User: A tyrosine sits on a helix in this binding site, near a phenylalanine on a neighbouring strand. The target is a putative pterin-4-alpha-carbinolamine dehydratase from Azoarcus sp.

Target: MLNELSTRKCTPCQGGMPALDRSEAERYLSQAPGWSLADNGSRIERHYSFRDYRSALRFVVDLSQLAEDEGHHPDISFGWGHATVSWQTKKIKGLHENDFIMAAKTDQIAGDGNGSA

Starting minibinder: QSTRIIKSDDGHALVMVRVRIDGRPRVFYVLWIPDGREVEVITTGRIPIESVEVSATRDRARAVVRFESGAEFEVRIRREGDEIVARVRRLR

Co-folded model of the target and the binder:
């Protein structure tokens, strides 16, 4: 199964670009089931469940490494059995294609996303 | 070299430590659990670690990580008000 977004690399975002509007963001979201719009459509967010603290910690560590490799960083909260990941392009205070690329890669790290489309 | 901090719900601090070993960029992590007075060093790659020396209180943590290459780093973590501050220093 080919997930087009998860195979792409992030590209530099130029300051001053308009953020994706809601219609465009929703179209990308159809390729990232389990993610939802937050903060008036300026970011996307997904909650993950894990068996225990160590599983959540491993996910956070692996995601942090991916973020370093791609040069695009999420906001993360986590604890025993859970993690919440949020993507936004802070330079434009909104959503960019990179945020959806990273969301798809985040799902790959979590093991397929387990969400529904 | 630099650090980046991710905090957990429970007040734990996961510190990402970016360094250079033999001219190559490498990353390792230091987990500090203040209430348990515990520090753990975590890697995602296959970076050969020779030894780790750790110490922690509820207010600060220290990890000395020596790699098989001979490179050695000291990571210090402490609480400053509501924030966590971390520093990395090359020892060898």
């Amino acid at each position: 199964m080919l997930n087009e977004l998860s195979t792409r690399k992030c590209t530099p975002c130029q300051g001053g670009m308009p953020a994706l509007d809601r219609s465009e963001a929703e179209r990308y979201l159809s390729q990232a089931p389990g993610w939802s719009l937050a903060d008036n459509g300026s970011r996307i967010e997904r909650h993950y469940s894990f068996r225990d603290y160590r599983s959540a910690l491993r996910f956070v560590v692996d995601l942090s490494q991916l973020a370093e490799d791609e040069g695009h960083h999420p906001d993360i909260s986590f604890g025993w059995g859970h993690a919440t990941v949020s993507w936004q392009t802070k330079k434009i205070k909104g959503l960019h294609e990179n945020d959806f690329i990273m969301a798809a890669k985040t799902d790959q790290i979590a093991g397929d996303g387990n969400g529904s489309a | 070299q630099s650090t980046r901090i991710i905090k957990s719900d429970d007040g734990h601090a996961l510190v990402m430590v970016r360094v250079r070993i033999d001219g190559r960029p490498r990353v390792f992590y230091v987990l500090w659990i203040p209430d348990g007075r515990e520090v753990e060093v975590i890697t995602t790659g296959r970076i050969p670690i020779e030894s780790v020396e750790v110490s922690a209180t509820r207010d600060r943590a220290r990890a000395v990580v020596r790699f098989e290459s001979g490179a050695e780093f000291e990571v210090r973590i402490r609480r400053e008000g509501d924030e966590i501050v971390a520093r990395v220093r090359r020892l060898r």

How do they meet?

Advisor: Every structure and binding change here comes from a prediction model, not an experiment. The binder's strands lie across the target's helical Y53, L57, V60 and V61 and its strand residue F78, with polar contacts to R54, Q65 and E68. Edited residues are always the binder's, and the partners they touch are the target's. Each candidate is compared with the template, the best design so far.

User: What about M16S with R46K? M16 rests against E68, while R46 has no steady partner.

Advisor: This candidate is more likely to bind, by the model, and becomes the template. S16 only grazes E68, and K46 has no steady partner either. A small polar residue may suit the acidic neighbour, but neither edit is tested alone.

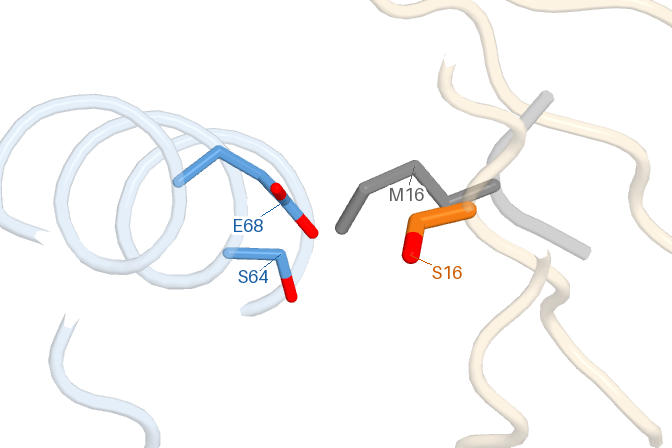
M16S near the target's S64 and E68, with the old side chain gray, the new one orange and target residues blue. In every panel, a dashed line is a polar contact in that particular model; the text goes by what most predictions agree on, which may be fewer bonds.

User: And R4S with D9I? R4 pairs with E68 and hydrogen-bonds to H73; D9 bonds to H82 and, backbone to backbone, to F78.

Advisor: Together they are expected to reduce affinity sharply, and the model cannot place the binder reliably. Losing both charged side chains plausibly loosens the first strand and its loop.

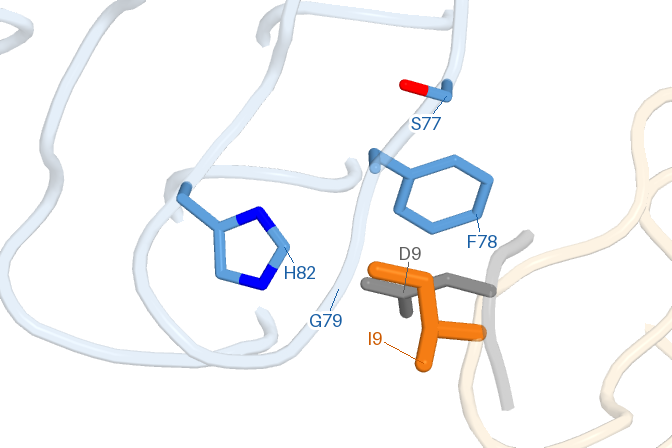
D9I near the target's S77, F78, G79 and H82.

User: L31 hardly reaches Y53 and L57, and G36 has no regular contact. What do L31H and G36A do?

Advisor: They are expected to enhance affinity, and both join the template. H31 lies against both residues and hydrogen-bonds to Y53, while the binder's L14 gains contact with V60. A36 has no steady partner, so histidine is the likelier cause, though it isn't isolated.

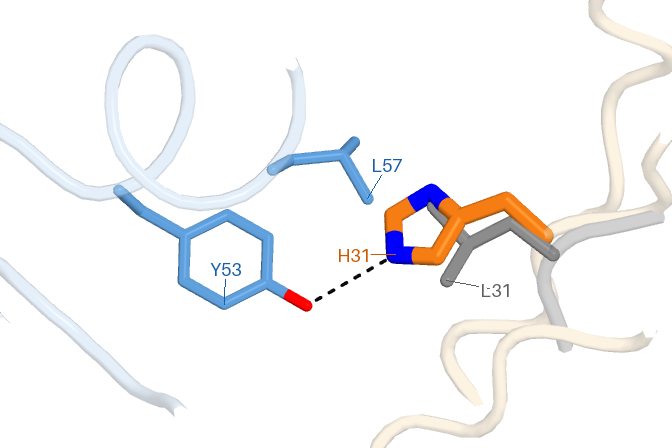
L31H beside the target's Y53 and L57.

User: What if H31Y replaces that histidine?

Advisor: Binding becomes much less likely, by the model. Y31 keeps the Y53 bond and the packing, and even reaches F78, so the contacts don't explain the drop. The longer ring may fit poorly.

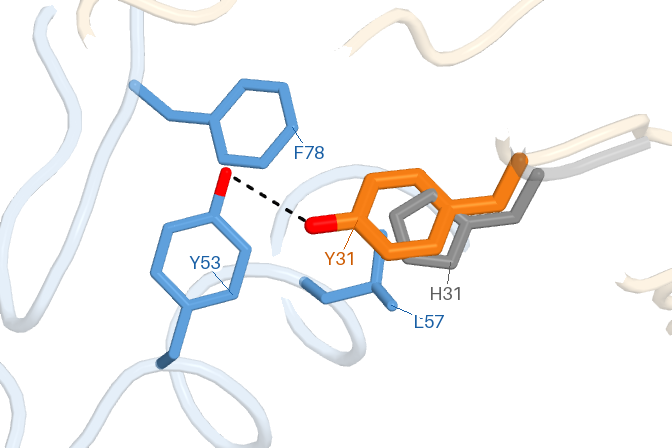
H31Y with the target's Y53, L57 and F78.

User: Y29 covers V61 and S64 and hydrogen-bonds to Q65. How does Y29D fare?

Advisor: A large reduction in affinity is expected. D29 retains only V61, and the binder's T44 loses its bond to Q65, though its D9 gains contact with G79. Aspartate probably covers too little helix and puts a charge against a nonpolar side chain.

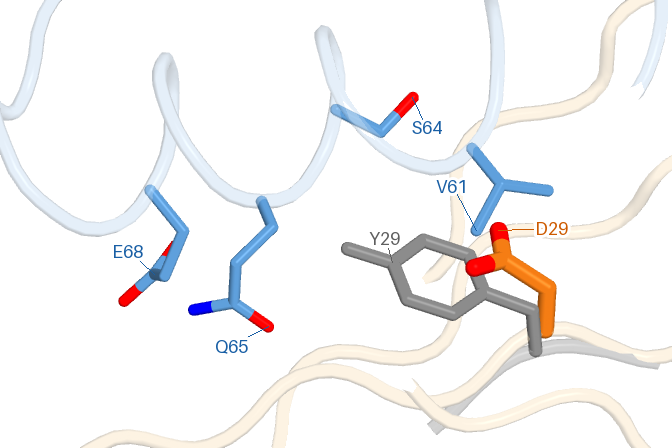
Y29D with the target's V61, S64, Q65 and E68.

User: E40 forms a salt bridge with R54, and T44 touches and hydrogen-bonds to Q65. What about E40Y with T44H?

Advisor: The model makes this candidate far less likely to bind. Y40 finds no lasting partner, and H44 leans on V61 and Q65 without the hydrogen bond. Either lost polar link could be responsible.

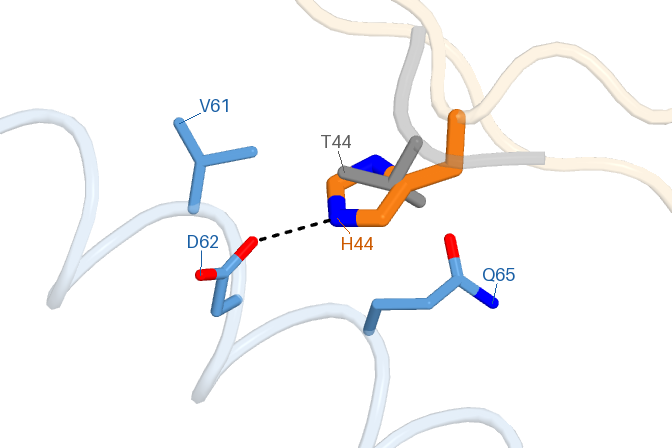
T44H near the target's V61, D62 and Q65.

User: And K7F with L14M? K7 brushes F78, while L14 nestles against L57, V60 and V61.

Advisor: Expected affinity falls steeply, and no dependable binding arrangement emerges. Flexible methionine may fill that hydrophobic patch less well than branched leucine, but K7F could also contribute.

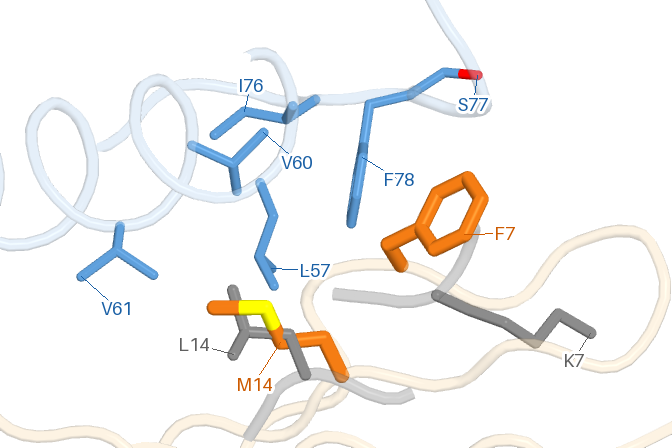
L14M and K7F with the target's L57, V60, V61 and F78.

User: D9 holds F78 and H82, and T44 holds Q65. What happens with D9S and T44F?

Advisor: Binding is much less likely, by the model, and the binder's position is uncertain. Serine may be too short for H82, and phenylalanine's side chain cannot hydrogen-bond to Q65.

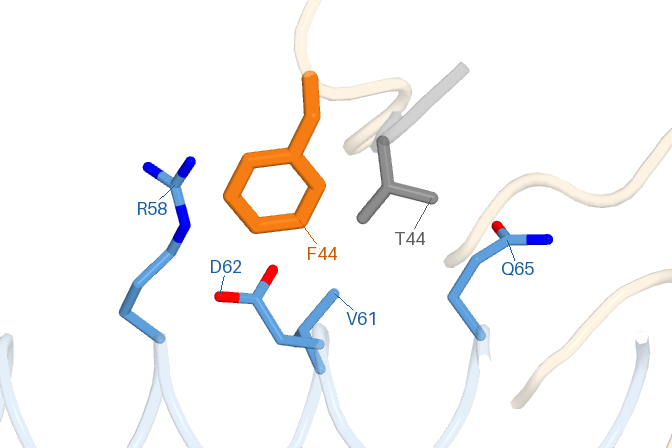
T44F near the target's R58, V61, D62 and Q65.

User: H12 touches and hydrogen-bonds to Y53, and L14 sits on the L57 patch. How about H12W with L14G?

Advisor: The pair is expected to reduce affinity greatly, leaving no trustworthy model of the complex. Glycine presumably opens a hydrophobic gap, while tryptophan may crowd Y53.

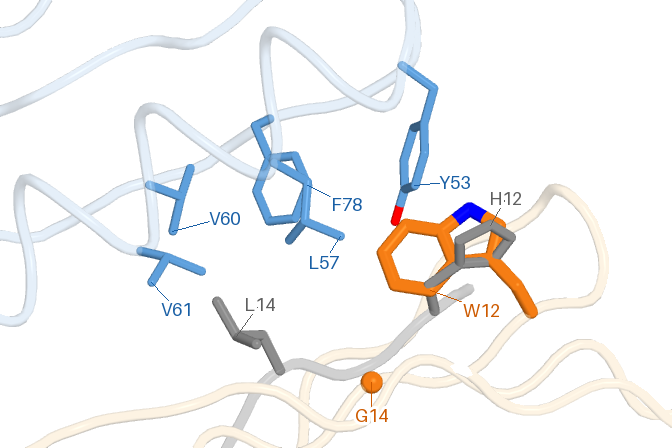
L14G and H12W with the target's Y53, L57, V60, V61 and F78.

User: Back at H31, which touches L57 and bonds to Y53, what does H31V do?

Advisor: It leaves the design far less likely to bind, by the model. V31 keeps L57 but loses Y53. Taken with the leucine and tyrosine results, this suggests the position needs both histidine's compact shape and its hydrogen bond.

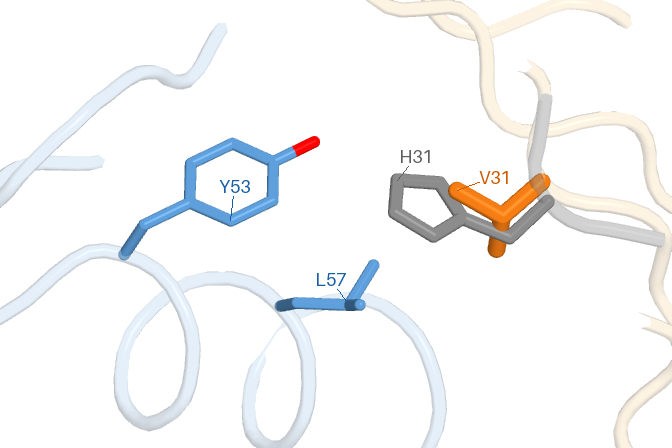
H31V beside the target's Y53 and L57.

User: What of H12F with E40T, where H12 bonds to Y53 and E40 pairs with R54?

Advisor: They are expected to reduce affinity substantially, and the docking becomes unreliable. Phenylalanine lacks histidine's ring nitrogens and threonine lacks charge, so both links to that end of the helix are probably lost.

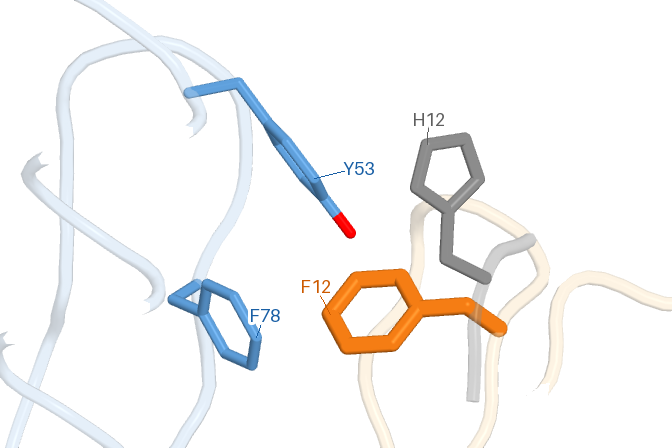
H12F near the target's Y53 and F78.

User: And E40A with I42V? E40 has that R54 salt bridge, and I42 rests on V61.

Advisor: By the model, binding is much less likely, with no convincing placement. Alanine cannot pair with arginine, and the shorter valine may fall short of V61; their shares can't be separated.

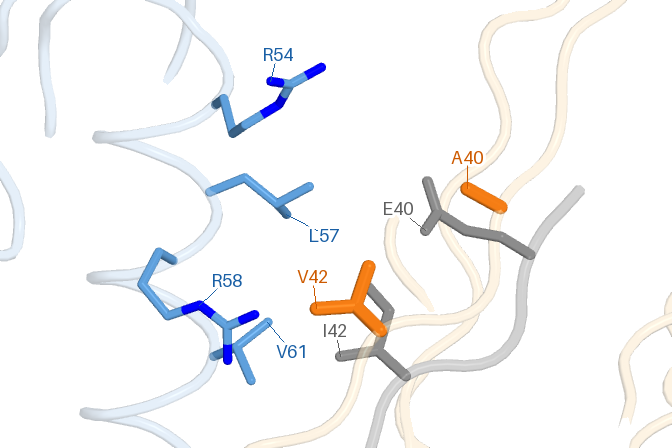
I42V and E40A with the target's R54, L57, R58 and V61.

User: What does T44Y do alone, at the threonine bonded to Q65?

Advisor: Expect a steep reduction in affinity. Y44 lies against D62 and Q65 but makes no hydrogen bond. Like the histidine and phenylalanine candidates, it suggests that a ring cannot replace threonine's short, well-placed hydroxyl.

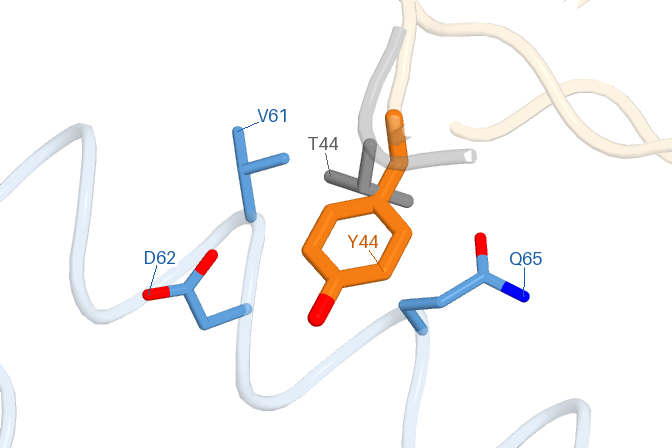
T44Y with the target's V61, D62 and Q65.

User: D10 skims Y53, G79 and W80, and R18 pairs with E68. How do D10T and R18N fare?

Advisor: This candidate is far less likely to bind, by the model. T10 just grazes Y53, and N18 scarcely reaches E68. The lost salt bridge is the more obvious explanation, although D10T may matter too.

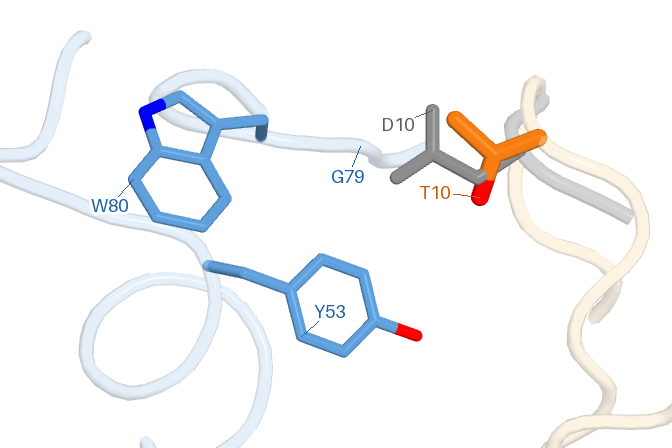
D10T near the target's Y53, G79 and W80.

User: What about I42T, at the isoleucine touching V61?

Advisor: It is expected to reduce affinity by a wide margin. T42 has no sustained contact with the target, which suggests that reaching V61 takes a longer, nonpolar side chain.

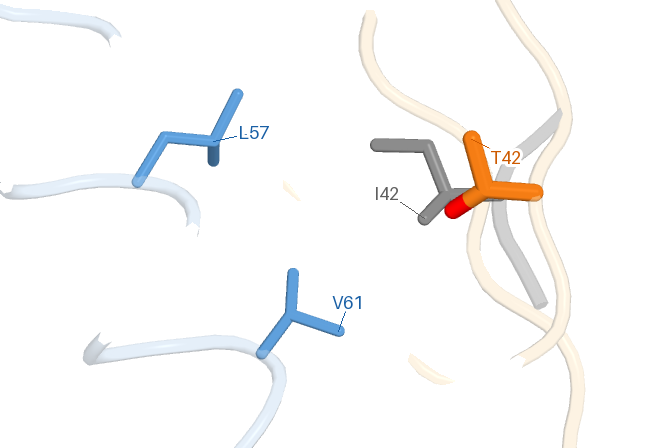
I42T near the target's L57 and V61.

User: And Y29K with E40K? Y29 spans V61, S64 and Q65, while E40 pairs with R54.

Advisor: The model rates binding much less likely and cannot settle on an arrangement. K40 would face a like charge in R54, and K29 gives up the ring, so both are plausible causes.

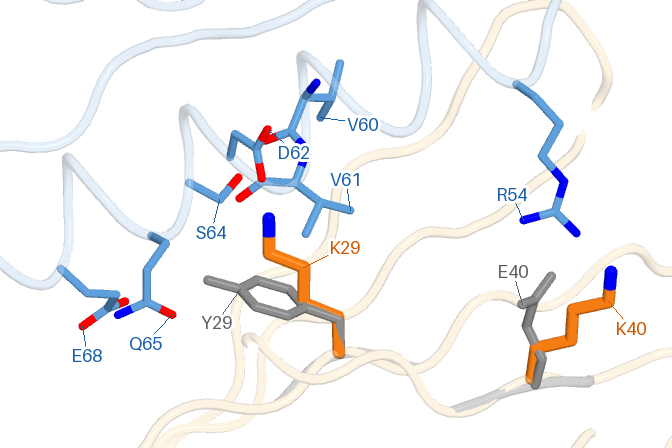
Y29K and E40K, laid onto the template's pose, with the target's R54, V61, S64 and Q65.

User: Y29 also hydrogen-bonds to Q65, including its backbone. What does Y29F do?

Advisor: It is expected to enhance affinity, and the template takes it on. F29 lies against V61, S64 and Q65 without hydrogen bonds. Elsewhere, the binder's K46 gains a salt bridge with D69, and its R4 regains links to E68 and H73. Given the aspartate result, the ring seems to be what counts, and dropping the hydroxyl may let the binder settle better.

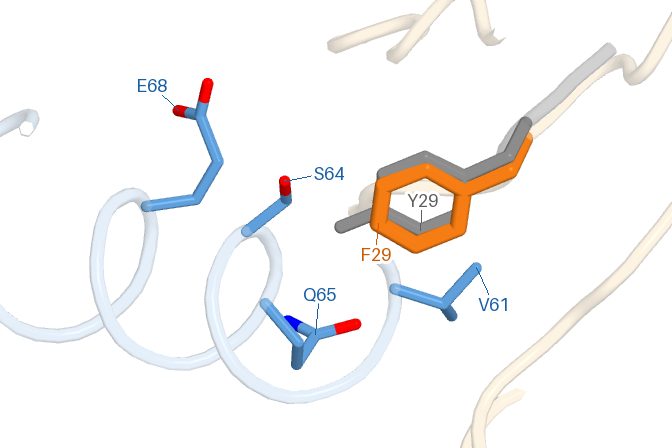
Y29F with the target's V61, S64, Q65 and E68.

User: Which design is best overall?

Advisor: The one carrying M16S, Y29F, L31H, G36A and R46K. By the model, it is far more likely to bind than the start, and its interface is predicted with confidence.

Final design: QSTRIIKSDDGHALVSVRVRIDGRPRVFFVHWIPDAREVEVITTGKIPIESVEVSATRDRARAVVRFESGAEFEVRIRREGDEIVARVRRLR

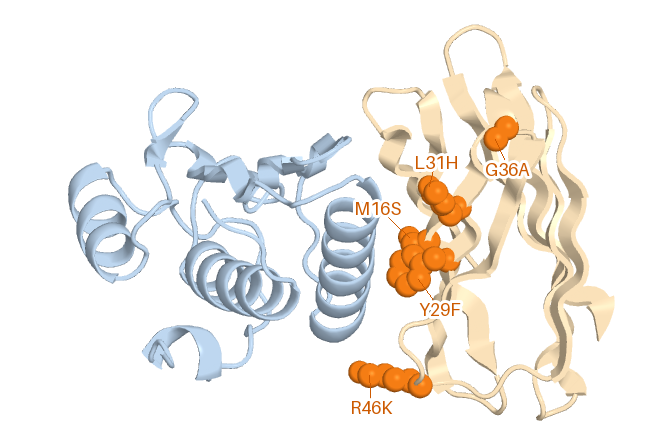
The final complex, with the target pale blue, the binder pale orange and side chains that differ from the start as orange spheres.

User: So what does this target want from a binder?

Advisor: The predictions favor a nonpolar centre with a polar rim. The binder's L14, F29 and I42 cover the target's helical patch around L57, V60 and V61, while its I6 reaches V60, I76 and F78. Position 29 does best with a plain aromatic ring, and position 42 with isoleucine.

Around that centre, the target's Y53 takes hydrogen bonds from H12 and H31, and its Q65 suits the small hydroxyl of T44. The target's R54 pairs with acidic E40, its E68 and D69 with basic R4, R18 and K46, and its F78 backbone and H82 with D9. The evidence is firmest for binder positions 29, 31, 42 and 44, which have single edits; the rest depends on paired edits or contacts alone.

The predictions argue against a charge at 29, tyrosine or valine at 31, a short polar residue at 42, rings at 44 and giving up the salt bridges. Touching more of the target does not by itself improve predicted binding.